A lone phenylalanine, the only aromatic side chain in the site, sat on a strand of our target, among greasy neighbors and a scattering of charges. The target was an ATP synthase F1 complex delta/epsilon subunit N-terminal domain-containing protein from Bacteroidota, and its partner was a 91-residue minibinder. Every structure and binding effect here was computed, and none was measured.

Here was the target: MKITVLTPEKEIFRGNVTSTKLPGVDGKFQILNQHGPLVAALASGSVQIVTGEGDFSYWNAKENAIQVANEVGKQIQFNISTGFVEVLNNEISLLVQGYSSL

And here was the starting binder: QTALEKFRAMVKGGKSRKELVKAAVELLEKRMKRLGDDPEAEALVNEIIKWMKSMPEHSKGQSESLFKRAIEEAFRIAMRLADQYEEARRQ

Predicted structure:
Amino acid sequence: MKITVLTPEKEIFRGNVTSTKLPGVDGKFQILNQHGPLVAALASGSVQIVTGEGDFSYWNAKENAIQVANEVGKQIQFNISTGFVEVLNNEISLLVQGYSSL
Amino acid sequence: QTALEKFRAMVKGGKSRKELVKAAVELLEKRMKRLGDDPEAEALVNEIIKWMKSMPEHSKGQSESLFKRAIEEAFRIAMRLADQYEEARRQ
């Protein structure tokens, strides 16, 4: 399952994931492989992802550039103020505001 | 041709970033009028509109291909949220 995480300014992350935990308006929920279609609003809270097989790209603020890495099973966590999620065809799209790394 | 297909054509058609944001907002406002009075749905779609308007007009860190993917994705999500709220109200 592939995720893309977008702020209005940048693509923060793109790559395969095995788990995505999101702060839903009705509580925290998890997206695993083969999750059905979904579109939902997100509340303020943390996003937690676990990387899967293959390369992933991320925004490296220190280098002011997109970087590529390959670390299977890496846990990545960040905070958001608001956001939206779409799940369709085994792809996750996150549109977020108020992104801050932990 | 659906609203999403029309917007995708505009994205491919060489419109400027400002023109694409304006077109997306106009289509979404029209969509919300068909939904009728629904403050919760309106608030959510307006948040996505704010997200679109926050995109840089001239970002040195954001390619045109990224902008086009991002605005199309935002538009699709907003349309799908409006559709979900409309479906729920047809009960």

That phenylalanine was the target's Phe84. The binder met it and the surrounding surface with helices 3 and 4 and the loop between them. Each candidate made two swaps in the binder and was compared with the current lead, initially the starting design.

## Candidate 1: A70F and R80I

On helix 4, Ala70 grazed the target's Leu6, while Arg80 lay against Val39 and formed a salt bridge with Glu86. Together, A70F and R80I rendered the binder less potent in the prediction.

Ile80 kept only the Val39 contact. Phe70 reached the target's Leu6, Thr7, Pro8 and Leu95, and the binder's Trp51 shifted from the first three toward Phe84. Either that apparent crowding or the lost bridge could have been the cost.

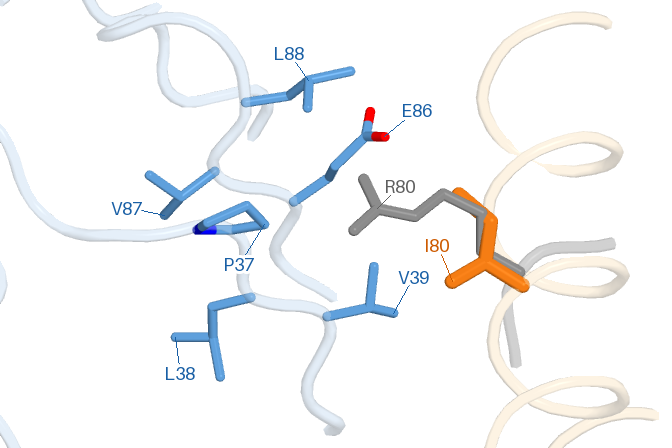
R80I near the target's Val39 and Glu86, with the old side chain gray, the new one orange and target residues blue. In every panel, a dashed line is a polar contact in that particular model; a bond that most other predictions lack is treated as absent in the text.

## Candidate 2: E47I and R69M

Glu47, on helix 3, rested on the target's Phe84. Arg69, on helix 4, paired with the target's Glu11 but sat near the like-charged Arg14. The bottom line on E47I with R69M was much poorer predicted binding.

Ile47 still met Phe84, but Met69 only brushed the target, and the binder's Gln62 lost its hydrogen bond to the target's Pro8 backbone. Neither swap could be blamed alone.

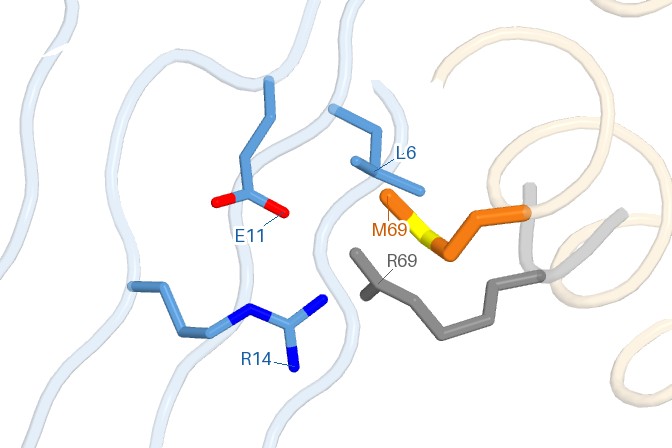
R69M beside the target's Leu6, Glu11 and Arg14.

## Candidate 3: A74G and R76N

Also on helix 4, Ala74 skimmed the target's Leu95, and Arg76 made a salt bridge with Glu86. The A74G and R76N variant's computed affinity decreased.

Gly74 stayed marginal, and Asn76 offered Glu86 a neutral hydrogen bond. Glycine tends to loosen helices, which may have mattered as much as the shorter, uncharged side chain at 76.

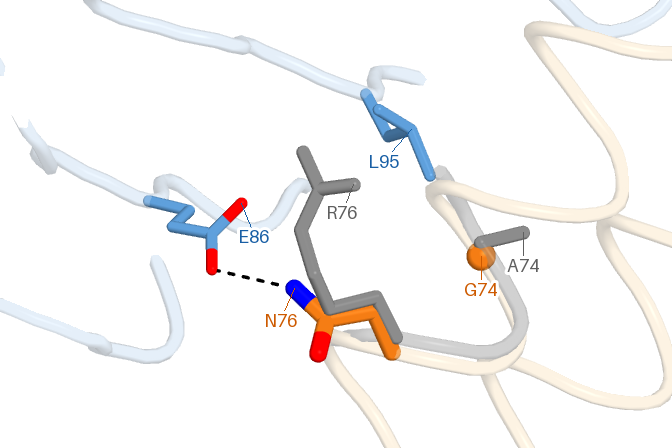
R76N and A74G with the target's Glu86 and Leu95.

## Candidate 4: S54T and I77V

Ser54, late in helix 3, touched the target's Pro8, and Ile77, on helix 4, lay across Glu86 and Leu95. Relative to the current lead, S54T with I77V greatly weakened the modelled association.

Thr54 hardly reached Pro8, while Val77 kept both partners. Valine's smaller volume may have left a looser fit, though the contacts did not explain so large a drop.

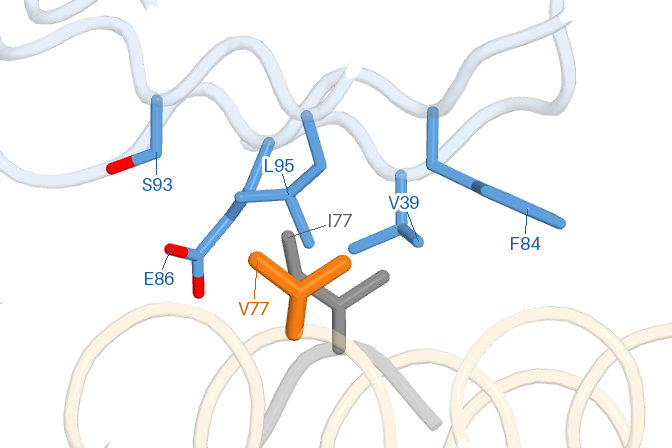
I77V among the target's Val39, Phe84, Glu86 and Leu95.

## Candidate 5: E47V and A74M

Here we returned to Glu47, against the target's Phe84, and Ala74, at the fringe of Leu95. The E47V and A74M variant was predicted to bind far worse.

Val47 retained Phe84 and Met74 settled onto Leu95, but the binder's Trp51 lost the target's Leu6 and Thr7 and its hydrogen bond to the Val96 backbone. Methionine may have displaced it. Then again, both candidates with a branched hydrophobic residue at 47 fared very badly.

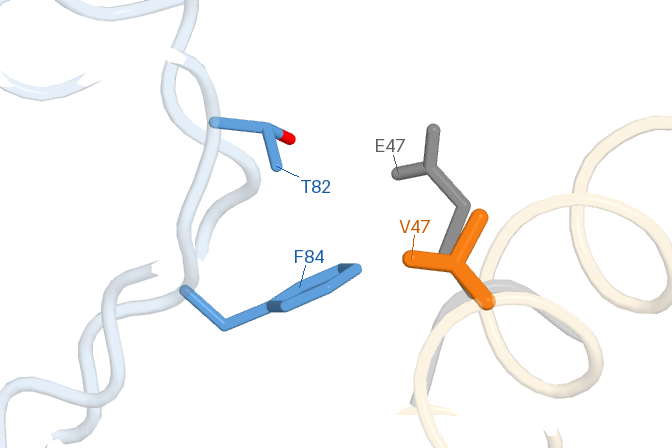
E47V next to the target's Thr82 and Phe84.

## Candidate 6: W51V and L66Y

Trp51, on helix 3, covered the target's Leu6, Thr7, Pro8 and Leu95 and hydrogen-bonded to the Val96 backbone. Leu66, on helix 4, leaned on the target's Glu11. W51V with L66Y left the binder less potent by computation.

Val51 reached only Leu95 and Gln97. Tyr66 gained hydrogen bonds to the backbone of Thr7, Lys10 and Glu11, but these apparently could not replace a broad ring with its own hydrogen bond donor.

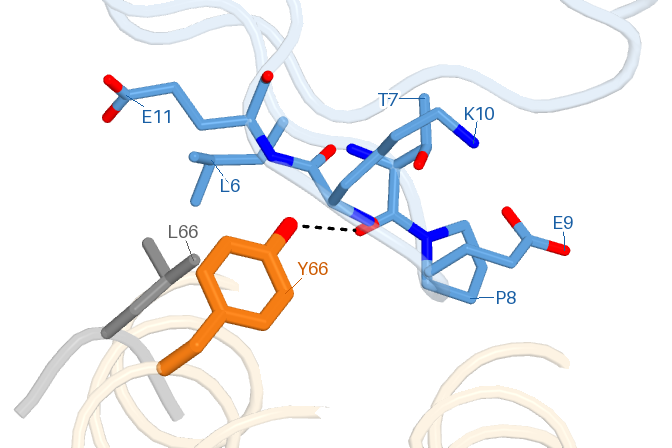
L66Y along the target's stretch from Leu6 to Glu11.

## Candidate 7: W51D and M55L

Trp51 spanned the patch around the target's Pro8 and Leu95, and Met55, in the binder's loop, also touched Pro8. For W51D with M55L, the bottom line was far poorer computed binding.

The variant could not be placed reliably, so there were no new contacts to read. A short, charged aspartate would plausibly suit that greasy patch poorly.

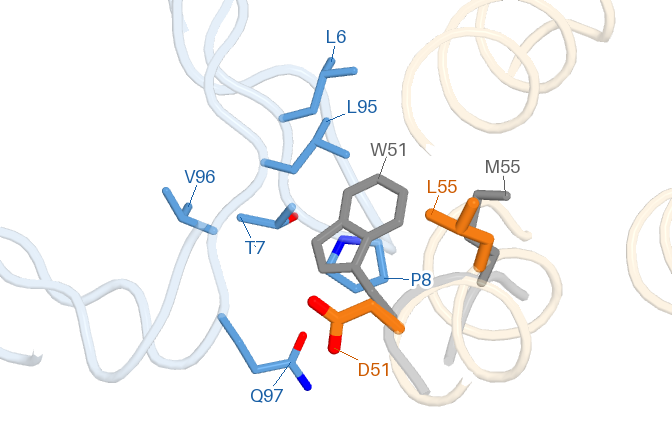
W51D and M55L laid onto the earlier design's pose, near the target's Leu6, Pro8, Leu95 and Val96.

## Candidate 8: P56R and R76K

The loop's Pro56 sat against the target's Glu9, and Arg76 was paired with Glu86. With P56R and R76K, predicted affinity fell.

Lys76 preserved the salt bridge, whereas Arg56 found no lasting partner, and the binder's His58 met Glu9 instead. Losing proline's contact and rigidity was a reasonable suspect, although the swaps were not separated.

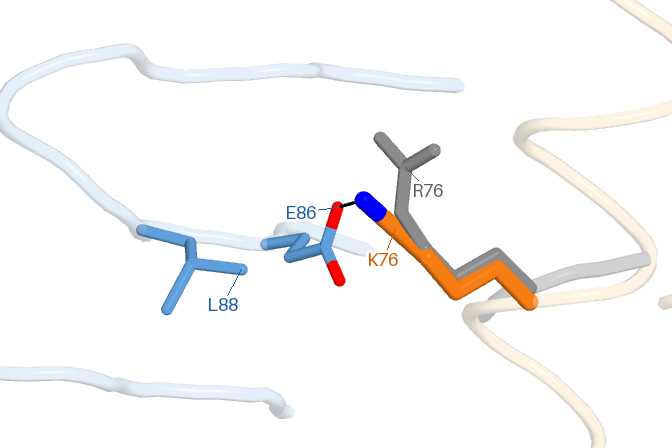
R76K beside the target's Glu86 and Leu88.

## Candidate 9: A74V and R80S

Ala74 lay just within reach of the target's Leu95, while Arg80 engaged Val39 and Glu86. Against the current lead, A74V with R80S sharply weakened the predicted association.

No dependable arrangement of the complex emerged. Serine was presumably too short to replace arginine's packing and carried no charge, and valine may have fitted awkwardly in the helix.

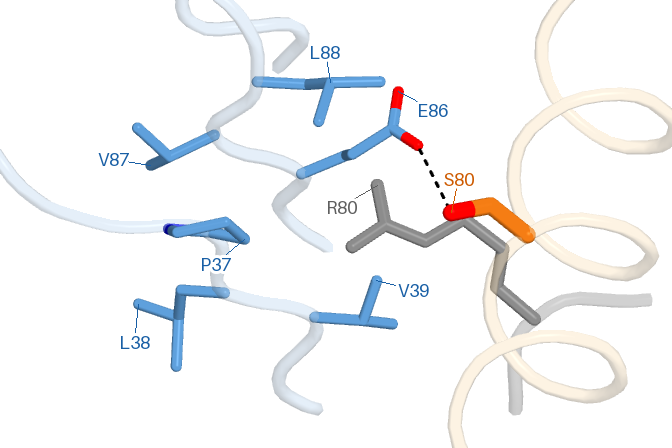
R80S near the target's Val39 and Glu86.

## Candidate 10: W51E and R80H

These swaps replaced Trp51, over the target's Pro8 and Leu95, and Arg80, over Val39 and Glu86. The W51E and R80H variant was expected to bind much worse.

Its position on the target remained uncertain. An acid again faced a greasy patch, and histidine, shorter than arginine and mostly neutral, probably served Glu86 poorly.

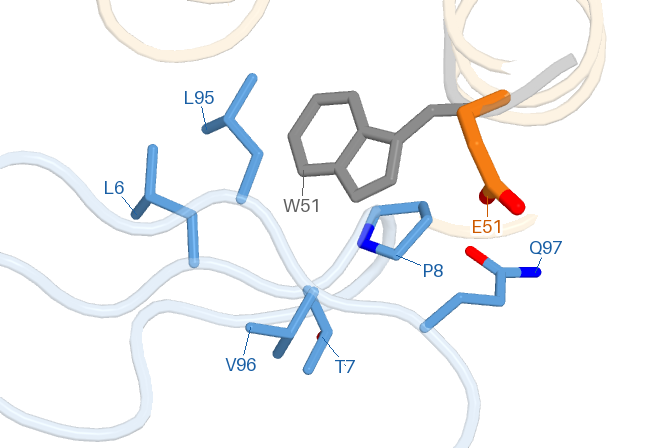
W51E laid onto the earlier design's pose, near the target's Leu6, Pro8, Leu95 and Val96.

## Candidate 11: I77V and R80Y

One helical turn apart, Ile77 contacted the target's Glu86 and Leu95, and Arg80 contacted Val39 and Glu86. I77V and R80Y rendered the modelled binder less potent.

Val77 kept its partners, and Tyr80 spread over Val39, Glu86 and Leu88. But the salt bridge vanished, as did the hydrogen bond from the binder's Gln84 to the Val39 backbone. Extra packing seemingly did not repay those polar losses.

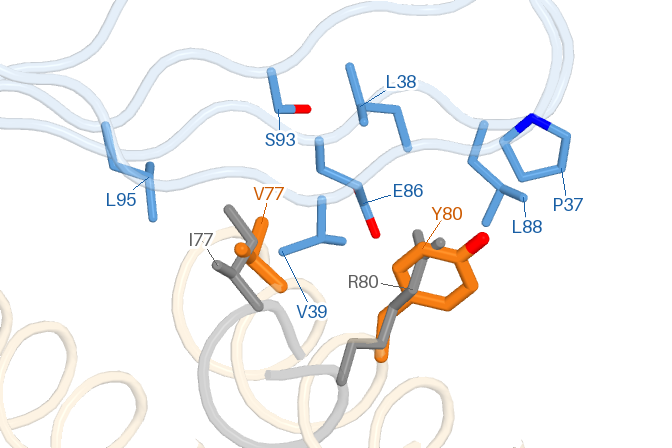
R80Y and I77V with the target's Val39, Glu86, Leu88 and Leu95.

## Candidate 12: L44Q and R69K

Leu44, on helix 3, rested on the target's Phe84, and Arg69 lay near both Glu11 and Arg14. The bottom line on L44Q with R69K was essentially unaffected predicted binding.

Gln44 still touched Phe84, and Lys69 reproduced both the attraction to Glu11 and the repulsion from Arg14. Such similar contacts probably explained the similar result.

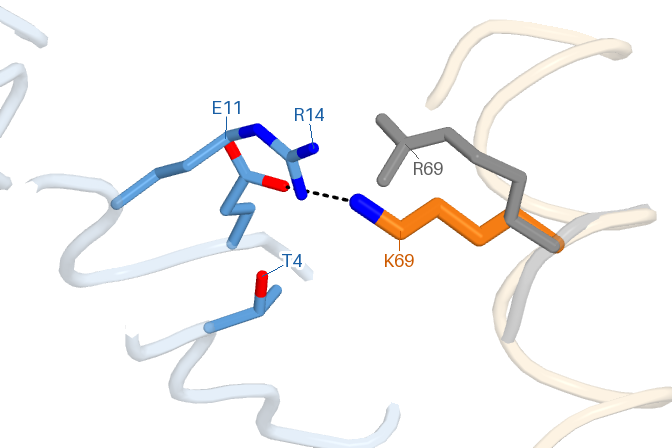
R69K near the target's Thr4, Glu11 and Arg14.

## Candidate 13: L44F and R69W

The same positions changed again: Leu44, beside the target's Phe84, and Arg69, bridged to Glu11. The L44F and R69W variant's computed affinity was roughly maintained.

Phe44 moved to the target's Ala41, and Trp69 lay on Thr4 and Leu6. The Glu11 bridge thus looked dispensable, perhaps because new packing and relief from Arg14's charge offset its loss.

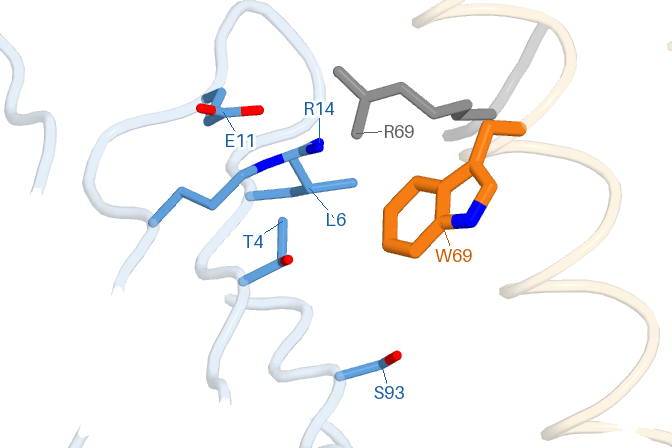
R69W among the target's Thr4, Leu6, Glu11 and Arg14.

## Candidate 14: H58N and E73A

The loop's His58 had no persistent target contact. Glu73, on helix 4, hydrogen-bonded to the target's Ser93 but sat close to the negative Glu86. Relative to the current lead, H58N with E73A strengthened the predicted association, and this candidate became the lead.

Asn58 also stayed clear of the target, and Ala73 only grazed Leu95. Removing an acid beside Glu86 likely outweighed the lost hydrogen bond, though an indirect effect of Asn58 remained possible.

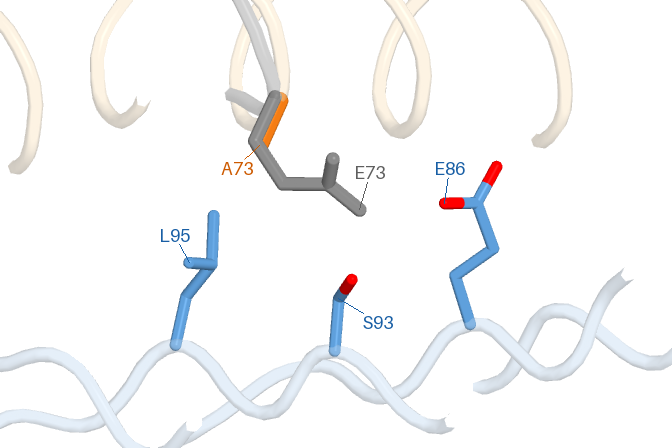
E73A near the target's Glu86, Ser93 and Leu95.

## Candidate 15: I48L and R69E

In the new lead, Ile48 on helix 3 met the target's Phe84, and Arg69 still faced Glu11 and Arg14. The I48L and R69E variant was predicted to bind better, so both swaps were carried forward.

Leu48 kept Phe84, and Glu69 formed a salt bridge with Arg14, turning repulsion into attraction. The binder's Glu47 gained a hydrogen bond to the target's Thr82, Ala73 closed onto Leu95, and Ile77 reached Phe84. Charge reversal and snugger packing could each have helped.

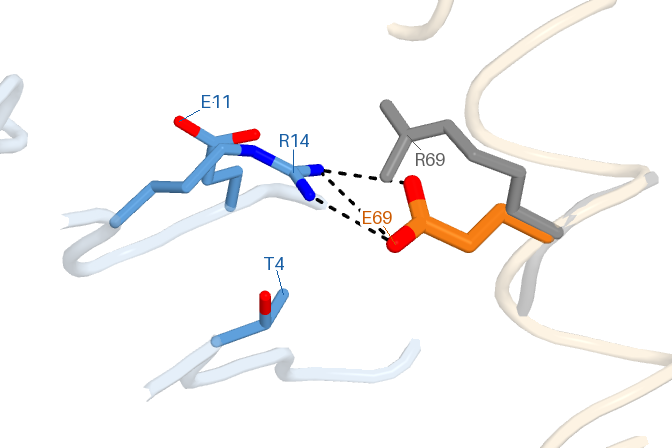
R69E with the target's Thr4, Glu11 and Arg14.

## Candidate 16: S54D and M55L

The binder's Ser54 and Met55 both touched the target's Pro8. S54D and M55L rendered it neither more nor less potent, by prediction.

Both replacements kept that contact. Leucine's apparent acceptability here suggested that W51D had caused the trouble in candidate 7.

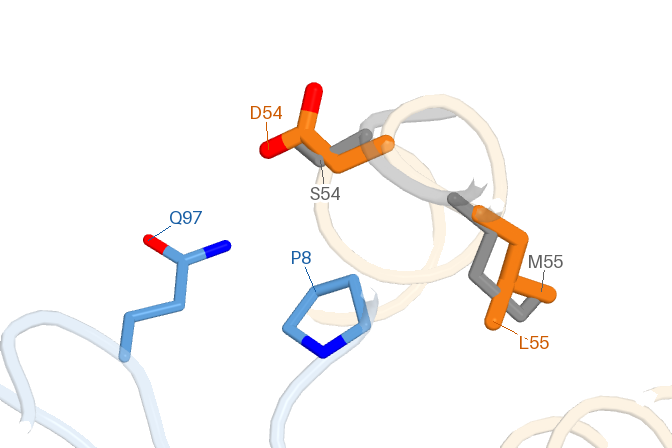
S54D and M55L beside the target's Pro8 and Gln97.

## Candidate 17: R76Q and L81F

On helix 4, Arg76 bridged to the target's Glu86, and Leu81 lay on Val39 and Phe84. The bottom line on R76Q with L81F was little change in computed binding, and the current lead stood.

Gln76 lay against Glu86 and hydrogen-bonded to it, so a charge there seemed optional. Phe81 added the target's Ala40, while the binder's Leu44 lost Ala41 and Phe84, and Glu47 lost its bond to Thr82. Gains and losses may have cancelled.

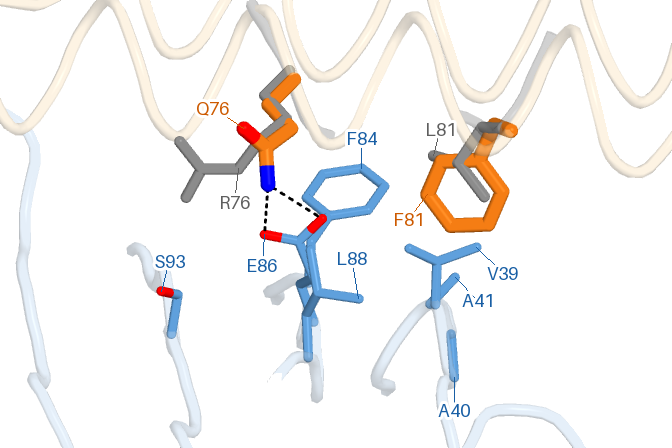
L81F and R76Q with the target's Val39, Ala40, Phe84 and Glu86.

## Candidate 18: L81V and Q84W

Leu81 covered the target's Val39 and Phe84, and the binder's Gln84 hydrogen-bonded to the Val39 backbone. The L81V and Q84W variant's predicted affinity decreased.

Val81 scarcely reached Val39 and no longer met Phe84. Trp84 leaned on Val39 without the hydrogen bond, and the binder's Glu47 lost its bond to the target's Thr82. Thinner packing and fewer polar links probably shared the blame.

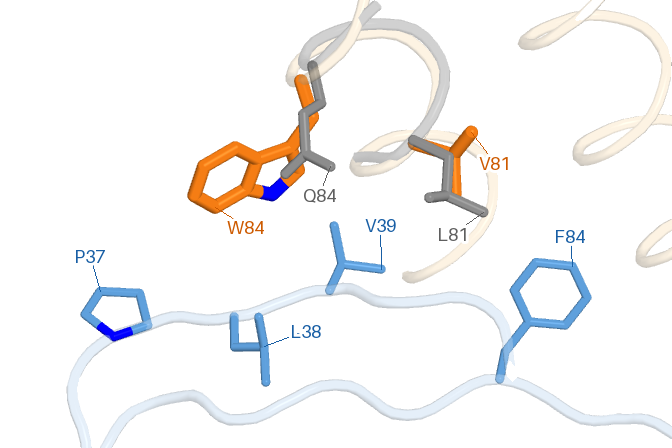
L81V and Q84W near the target's Val39 and Phe84.

## What the target wanted

The best design was candidate 15, carrying I48L, H58N, R69E and E73A. It was predicted to bind far better than the start, with a confidently modelled interface.

Its sequence was: QTALEKFRAMVKGGKSRKELVKAAVELLEKRMKRLGDDPEAEALVNELIKWMKSMPENSKGQSESLFKEAIEAAFRIAMRLADQYEEARRQ

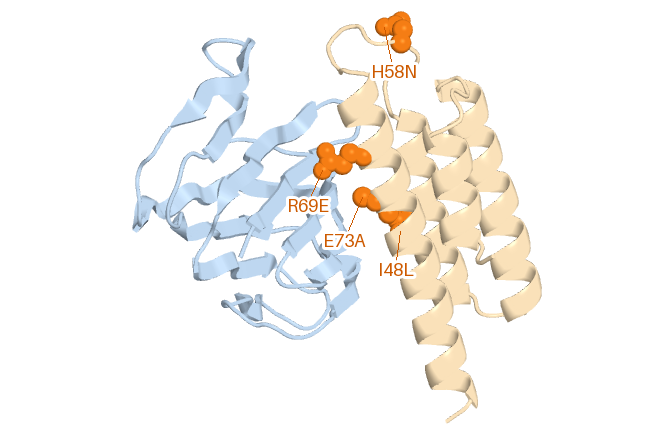
The whole final complex, with the target pale blue, the binder pale orange and side chains differing from the start as orange spheres.

Since swaps came in pairs, single-position lessons remained inferences. The predictions favored tryptophan at binder position 51, covering the target's Leu6, Pro8 and Leu95 and bonding to the Val96 backbone. Around the target's Val39 and Phe84, they favored substantial hydrophobic side chains: Leu48, Ile77, and leucine or phenylalanine at 81.

Among polar positions, they favored the binder's Arg80 against the target's Glu86, with arginine or glutamine at 76 and a small, neutral residue at 73. They also favored Glu69 facing the target's Arg14, Glu47 by Thr82, and Gln84 on the Val39 backbone, along with Pro56 in the loop and alanine at 70 and 74. Positions 44 and 55 appeared more forgiving.

The predictions argued against an acid near the target's Glu86, a small or acidic residue at binder position 51, and any tested replacement for Arg80. They also discouraged valine at 77 or 81, branched hydrophobic residues at 47, and bulk at 70 or 74 that might crowd the tryptophan.